The target, an Arabidopsis thaliana TIR domain-containing protein, offers a site of mixed chemistry. A loop bearing aromatic rings and exposed backbone groups lies beside a helix studded with charged side chains, and a nanobody binder must accommodate both. All structures and outcomes here are computed, and none has been tested by experiment.

Target: MNSSPKMKHDVFISFRSKDTRDNFVSHLCGCLRRKRIKTFLYDELPADERYEESLKAIEVSKISVIVFSENFGDSRWCLDEVVAILKCKEKFGQIVIPVLYHVDPLDIENQTGSFGDAFAKRRDKAEQLQEWKDSFTEAINLPGWSTAYLSDEEMLVNGIAREIENKLLRASRTKISYTKAELTELCGSGLGPFLGFTIKLKDQTDLVVFQRC

Starting nanobody: QVQLQESGGGLVQAGGSLKLSCTASGLTFFNYEMGWFRQIARKKREFVASIIWSAGTTNYLDSVKGRFIISRDDAKNTLYLQMNSLKPEDTAVYYCAAGQFRGLGTDPEAYRYWGQGTQVTVSS

Modelled complex:
């Protein structure tokens, strides 16, 4: 019986700092954190811990967002992160959301444009190079987001954040189960006279429980 | 294998209403942008309406705003297009489509999966 690792983060964001850190990623992270979604960004760690801790963080995140951008393929870290993310998807069923930030998916798939240039410059072993290329192709074949017609970044950020929130909520719903004793304890703790509360049951919208204790 | 299937087309008099449905096998709409397109013979497919399923964000062709309503039923994994106040110029084959990357809404080339189409005919 295999168990999933204990999750420390709701969202891991893979991104190329020089392209997106101070614009798109900053806005997305801010939006997620305002929704109380625990979001990991590698550059909030001390510089000497960033690579190793980022790879560990992927394994303990519920959702990985991959922000493909013009210079994403130039970073060995970004290449390694995509491989690690897809391994976590296969092994643990991690949710993966690709975002095409001003890049053409065909350039990623066909290894043309800036992505082709990035791979052509590498001198790594053929097997490693092929693993990175395969991981990029797999990632962009997942349902995702693109800047093509949502050039208003606020709308894009809000849409992605809403998807993440909904996916986190759905996962939470499948784990919510209360015994009669647990419900009695909640009501007996003084919740009854002031406020109702909502308990979400598996595969149901809402269950509102009001009890006067 | 992904398959999309439209239903609900037919013949209706001008001013009337129809409701189209789209269901799928091999695809859960939650992760997609879903769209309705229409085609008159020998013309390119025209965007009608789209919805980013998870966000509920919709977009409409200007000429159908206020008359057509795109909607979803998450429990049934079913997309709808309610068409009210139909005009003869709305006559076309209507297609359901799924776009892999959300934010591509109006360009038919951005949609990867397509249904077989359902004929809507509006008589004067």
């Amino acid at each position: 019986m295999n168990s999933s690792p204990k999750m420390k983060h709701d969202v891991f964001i893979s991104f190329r700092s020089k392209d997106t850190r101070d614009n798109f990623v900053s806005h997305l992270c801010g939006c997620l954190r305002r929704k109380r979604i625990k979001t990991f960004l590698y550059d909030e760690l001390p510089a000497d811990e960033r690579y190793e801790e980022s790879l560990k963080a992927i394994e303990v995140s519920k959702i990985s967002v991959i922000v493909f951008s013009e210079n994403f393929g130039d970073s060995r870290w970004c290449l390694d992160e995509v491989v690690a993310i897809l391994k976590c998807k296969e092994k643990f069923g991690q949710i993966v959301i690709p975002v095409l930030y001003h890049v053409d998916p065909l350039d990623i798939e066909n290894q043309t444009g800036s992505f082709g240039d990035a791979f052509a410059k590498r001198r790594d072993k053929a097997e490693q190079l092929q693993e990175w290329k395969d991981s990029f192709t797999e990632a962009i074949n997942l349902p995702g987001w693109s800047t093509a017609y949502l050039s208003d970044e606020e709308m894009l950020v809000n849409g992605i954040a809403r998807e993440i929130e909904n996916k986190l909520l759905r996962a939470s719903r499948t784990k919510i189960s209360y015994t009669k004793a647990e419900l009695t304890e909640l009501c007996g703790s003084g919740l009854g006279p002031f406020l109702g509360f909502t308990i979400k049951l598996k595969d149901q919208t809402d269950l509102v429980v009001f009890q006067r204790c | 294998q992904v398959q999309l299937q439209e239903s609900g087309g037919g013949l209706v008099q001008a001013g009337g209403s129809l409701k189209l449905s789209c269901t799928a096998s091999g695809l859960t709409f939650f992760n997609y942008e879903m769209g309705w397109f229409r085609q008159i013979a020998r013309k390119k497919r025209e965007f009608v309406a789209s919805i980013i399923w998870s966000a509920g964000t919709t977009n409409y062709l200007d000429s159908v705003k206020g008359r057509f309503i795109i909607s979803r039923d998450d429990a049934k994994n079913t997309l709808y297009l309610q068409m009210n106040s139909l005009k003869p110029e709305d006559t076309a084959v209507y297609y359901c489509a799924a776009g892999q990357f959300r934010g591509l809404g109006t360009d038919p080339e951005a949609y990867r999966y397509w249904g077989q189409g359902t004929q809507v005919t509006v008589s004067s």

Residues are numbered sequentially along each chain, not by an antibody scheme. Every replacement is made in the binder.

## Variant 1: positions 32 and 112

What do Y32I in CDR1 and R112K in CDR3 do to the starting design?

Prediction: Computed binding goes down. Y32 rested against target P143, and R112 hydrogen-bonded to target N141. The variant cannot be placed reliably, so its contacts are unknown. The starting design stays.

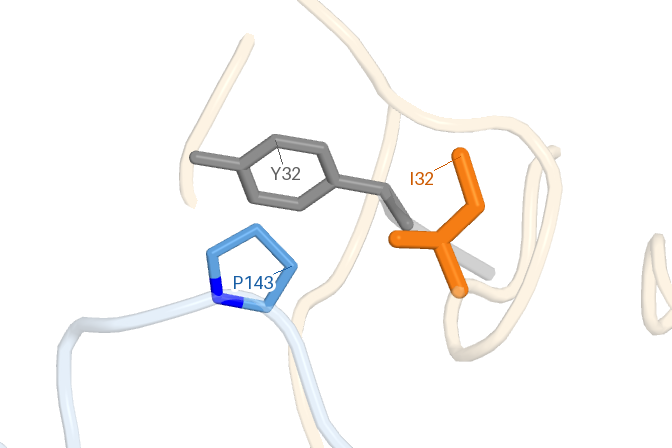
Y32I beside target P143, with the old side chain gray, the new one orange and target residues blue. Dashes in these pictures mark polar contacts in a single prediction; the text counts only contacts that most of the models share.

## Variant 2: positions 101 and 104

What follows from F101W and L104G in CDR3?

Prediction: The pair is predicted to improve binding greatly, and both are carried forward. W101 keeps the phenylalanine's contacts with target P98, L100, I140, G144 and W145, and adds S146 and Y149. L104 used to cover those two, whereas G104 only grazes Y149. The larger ring plausibly fills space the leucine vacates, though neither replacement is tested alone.

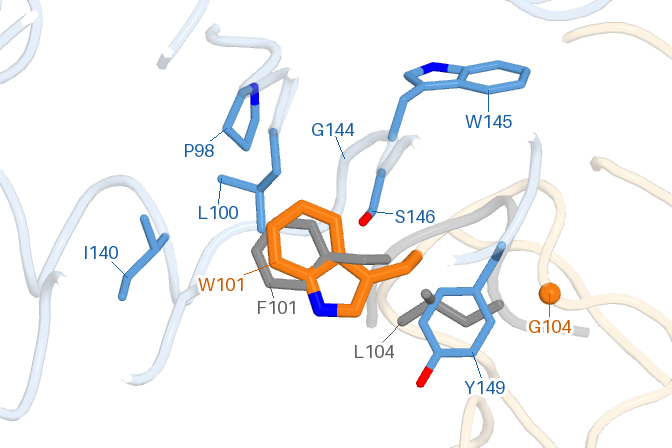
F101W and L104G among target L100, I140, W145, S146 and Y149.

## Variant 3: positions 57, 102 and 109

How does the design fare with T57W in CDR2, plus R102T and E109F in CDR3?

Prediction: Computed binding falls sharply against the best design so far, so these are dropped. W57 reaches target N158 and G159, while F109, like the glutamate, hardly meets target Y149. T102 keeps hydrogen bonds to target G144 but loses the salt bridge to target E163. The binder also shifts, obscuring the cause.

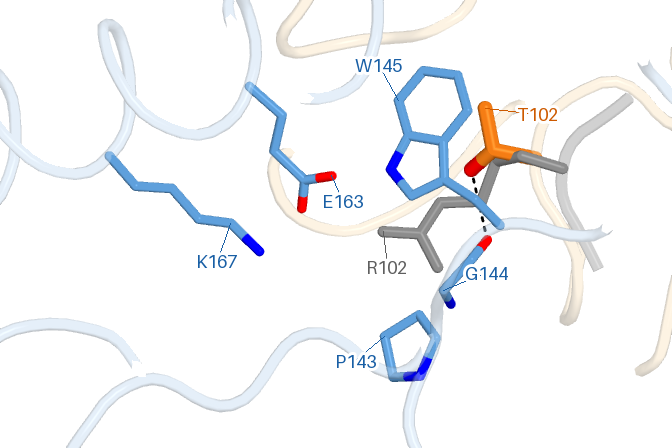
R102T near target G144, W145, E163 and K167.

## Variant 4: positions 57 and 103

What is the effect of T57E in CDR2 with G103F in CDR3?

Prediction: The combination is expected to hurt badly and is set aside. E57 turns a faint contact with target R162 into a salt bridge, and F103 leans on target L150. However, the binder moves and its R102 loses some contact with target G144. New contacts may not compensate for a disturbed fit.

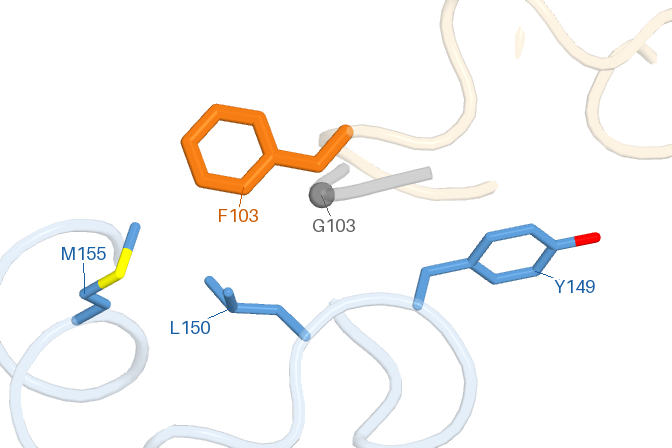
G103F near target Y149, L150 and M155.

## Variant 5: positions 32 and 100

What happens with Y32T in CDR1 and Q100L in CDR3?

Prediction: They are computed to be highly unfavorable and are discarded. No dependable placement emerges. Q100's amide hydrogen-bonded to the backbone of target I140 and L142, which a leucine side chain cannot do. Threonine also removes the ring that met target P143, so either loss could matter.

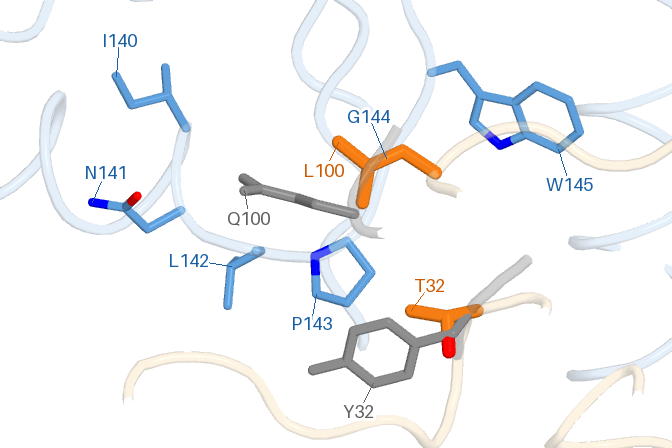
Q100L and Y32T along target residues I140 to W145.

## Variant 6: positions 52 and 103

How do I52V in CDR2 and G103R in CDR3 compare?

Prediction: They are predicted to impair binding severely and are not kept. I52 only brushed target W145, as G103 did target Y149 and L150. The new arrangement is uncertain, but arginine may need more room than glycine leaves.

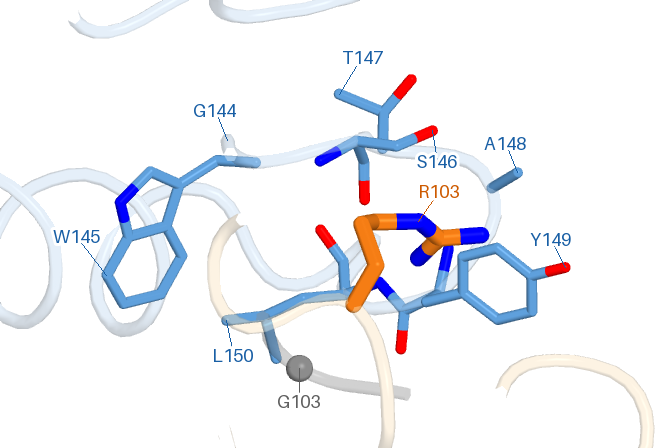
G103R overlaid on the earlier pose, near target W145, Y149 and L150.

## Variant 7: positions 54, 100 and 103

What comes of S54Q in CDR2 with Q100S and G103M in CDR3?

Prediction: Computed binding drops steeply, and all three are left behind. S54's backbone hydrogen-bonded to target N166, but the variant has no trustworthy pose for comparison. Serine may be too short to replace Q100's hydrogen bonds, and methionine may crowd position 103.

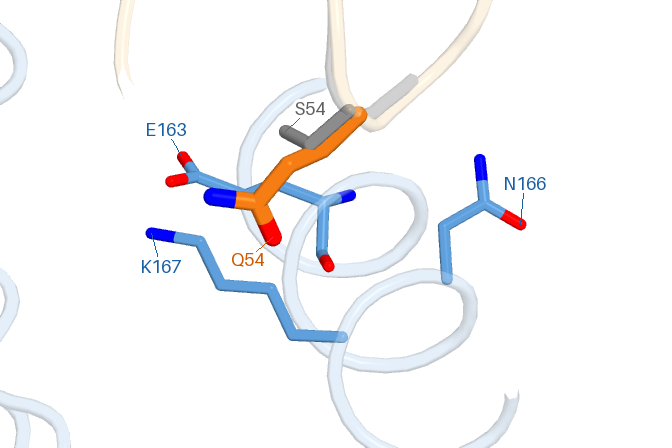
S54Q overlaid on the earlier pose, near target E163, N166 and K167.

## Variant 8: position 54

What does S54H in CDR2 do alone?

Prediction: It is predicted to be helpful and joins the best design so far. H54 keeps the backbone hydrogen bond to target N166, adds another, and lies against target E163 and N166. A ring probably covers this helix surface better than serine. Meanwhile, binder W101 trades contact with target P98 for P105.

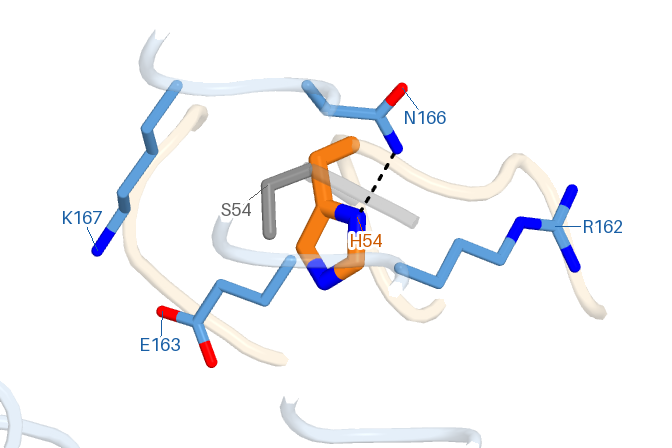
S54H beside target R162, E163, N166 and K167.

## Variant 9: positions 30 and 112

What results from F30H in CDR1 and R112W in CDR3?

Prediction: The pair is predicted to be very harmful and is dropped. F30 lay against target R170, while R112 touched and hydrogen-bonded to target N141. Histidine is more polar than phenylalanine, and tryptophan lacks arginine's flexibility, but without a credible pose the cause remains open.

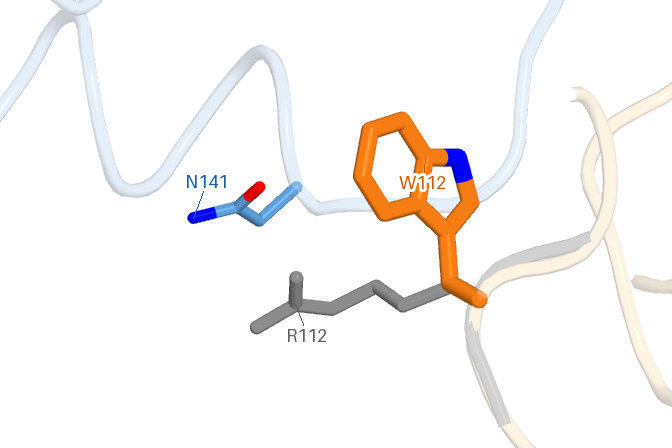
R112W overlaid on the earlier pose, beside target N141.

## Variant 10: positions 55 and 109

How does the design respond to A55D in CDR2 and E109S in CDR3?

Prediction: Computed binding goes up, and both are retained. D55 stays against target R162, exchanging alanine's backbone hydrogen bond for a salt bridge. S109 hydrogen-bonds to target Y149, which glutamate scarcely reached. Either gain could outweigh binder R102's reduced contact with target G144.

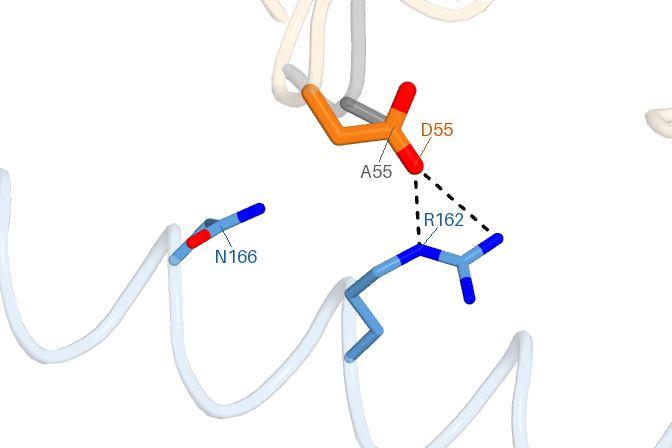
A55D beside target R162 and N166.

## Variant 11: positions 31, 54 and 102

What about N31D in CDR1, H54W in CDR2 and R102I in CDR3?

Prediction: Together they are computed to be favorable and are carried forward. D31 replaces a hydrogen bond to target K167 with a salt bridge. W54 still covers target E163 and N166, without histidine's hydrogen bonds or its contact with target R162.

I102 gives up the salt bridge to target E163 but keeps a backbone hydrogen bond to target G144 and contact with target W145. It also removes a positive charge near target K167, which may ease repulsion. T102 did that too in variant 3, so credit belongs to the combination.

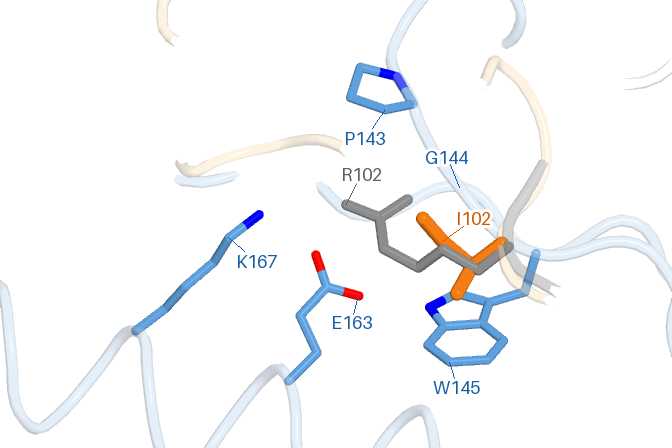
R102I near target G144, W145, E163 and K167.

## Variant 12: positions 99 and 103

What do G99D and G103D in CDR3 bring?

Prediction: They are expected to hurt greatly and are not adopted. The glycines only skimmed target P143 and Y149, respectively, and the variant finds no convincing placement. Aspartates might crowd the interface or restrict the loop's shape.

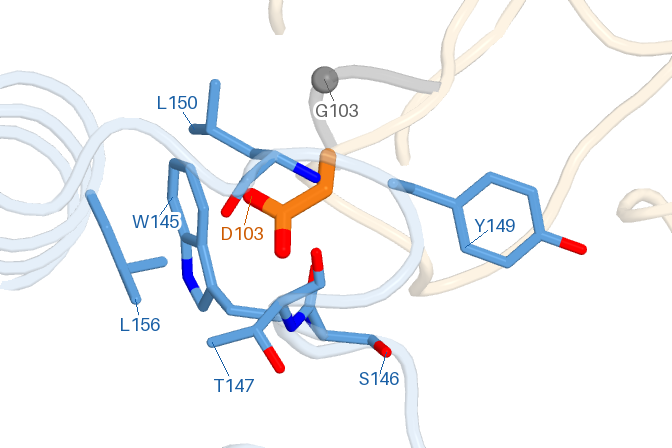
G103D overlaid on the earlier pose, near target W145, S146, Y149 and L150.

## Variant 13: position 55

What is the effect of D55S in CDR2?

Prediction: It is predicted to impair binding, so D55 stays. Serine loses the salt bridge and most of the contact with target R162. This single replacement supports the inference that a negative charge suits the position.

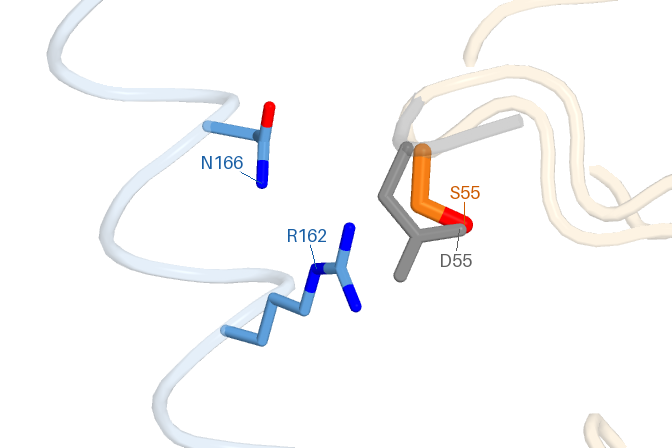
D55S beside target R162 and N166.

## Variant 14: positions 30 and 112

How do F30K in CDR1 and R112A in CDR3 fare?

Prediction: Computed binding declines, and neither is kept. F30 lay against target K167 and R170, whereas K30 makes only glancing contact with K167 and brings a like charge. A112 loses the hydrogen bond and steady contact with target N141. Both losses may contribute.

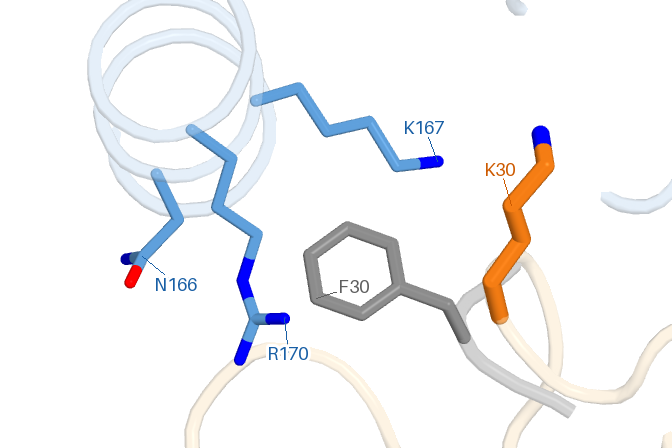
F30K near target N166, K167 and R170.

## Variant 15: positions 100 and 101

What follows from Q100M and W101D in CDR3?

Prediction: They are computed to be strongly unfavorable and are discarded. No reliable pose is found. Methionine cannot reproduce Q100's side-chain hydrogen bonds, and aspartate likely suits the largely nonpolar surface of target L100, P105, W145 and Y149 poorly.

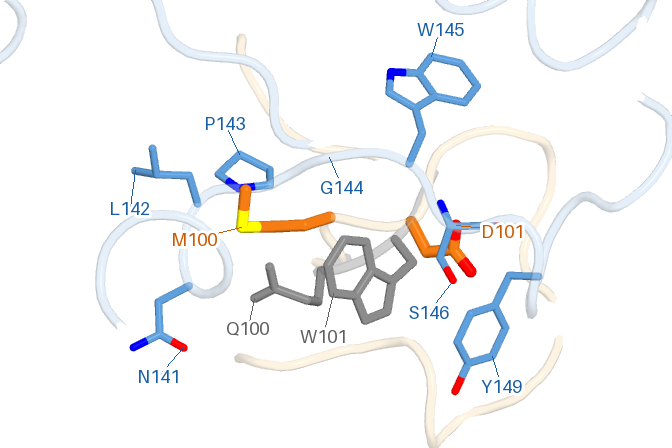
W101D and Q100M overlaid on the earlier pose, along target N141 to S146 and Y149.

## What this target wants

The best design overall is variant 11, carrying N31D, S54W, A55D, F101W, R102I, L104G and E109S. Its predicted binding is far better than the start's, and its interface is modelled with confidence.

Final nanobody: QVQLQESGGGLVQAGGSLKLSCTASGLTFFDYEMGWFRQIARKKREFVASIIWWDGTTNYLDSVKGRFIISRDDAKNTLYLQMNSLKPEDTAVYYCAAGQWIGGGTDPSAYRYWGQGTQVTVSS

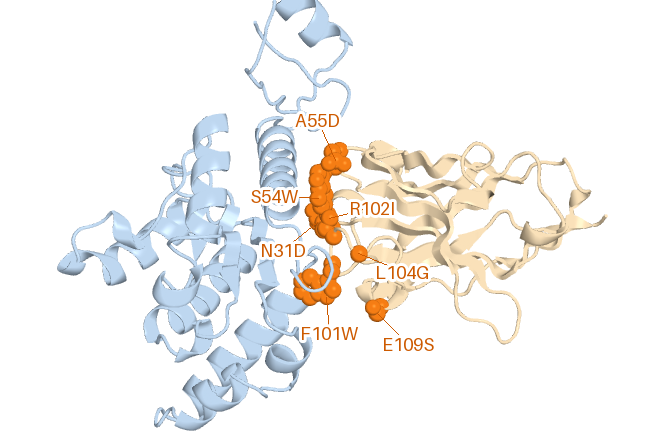
The final complex, with the target pale blue, the binder pale orange and side chains that differ from the start as orange spheres.

Along the target's loop, the predictions favor a large aromatic at binder position 101, paired with glycine at 104. Binder Q100 supplies an amide for the backbone of target I140 and L142, while binder I102 meets target G144 and W145. Binder Y32, S109 and R112 suit target P143, Y149 and N141, respectively.

Along the helix, the predictions favor acids facing basic residues: binder D31, D55 and the unchanged framework D74 pair with target K167, R162 and R170, respectively. They also favor rings, with binder F30 against target K167 and R170, and binder position 54 against target E163 and N166.

The predictions argue against removing the acid at binder position 55. They also discourage enlarging binder G103 or replacing binder F30, Y32, Q100 or R112, although those replacements were only tried in combinations.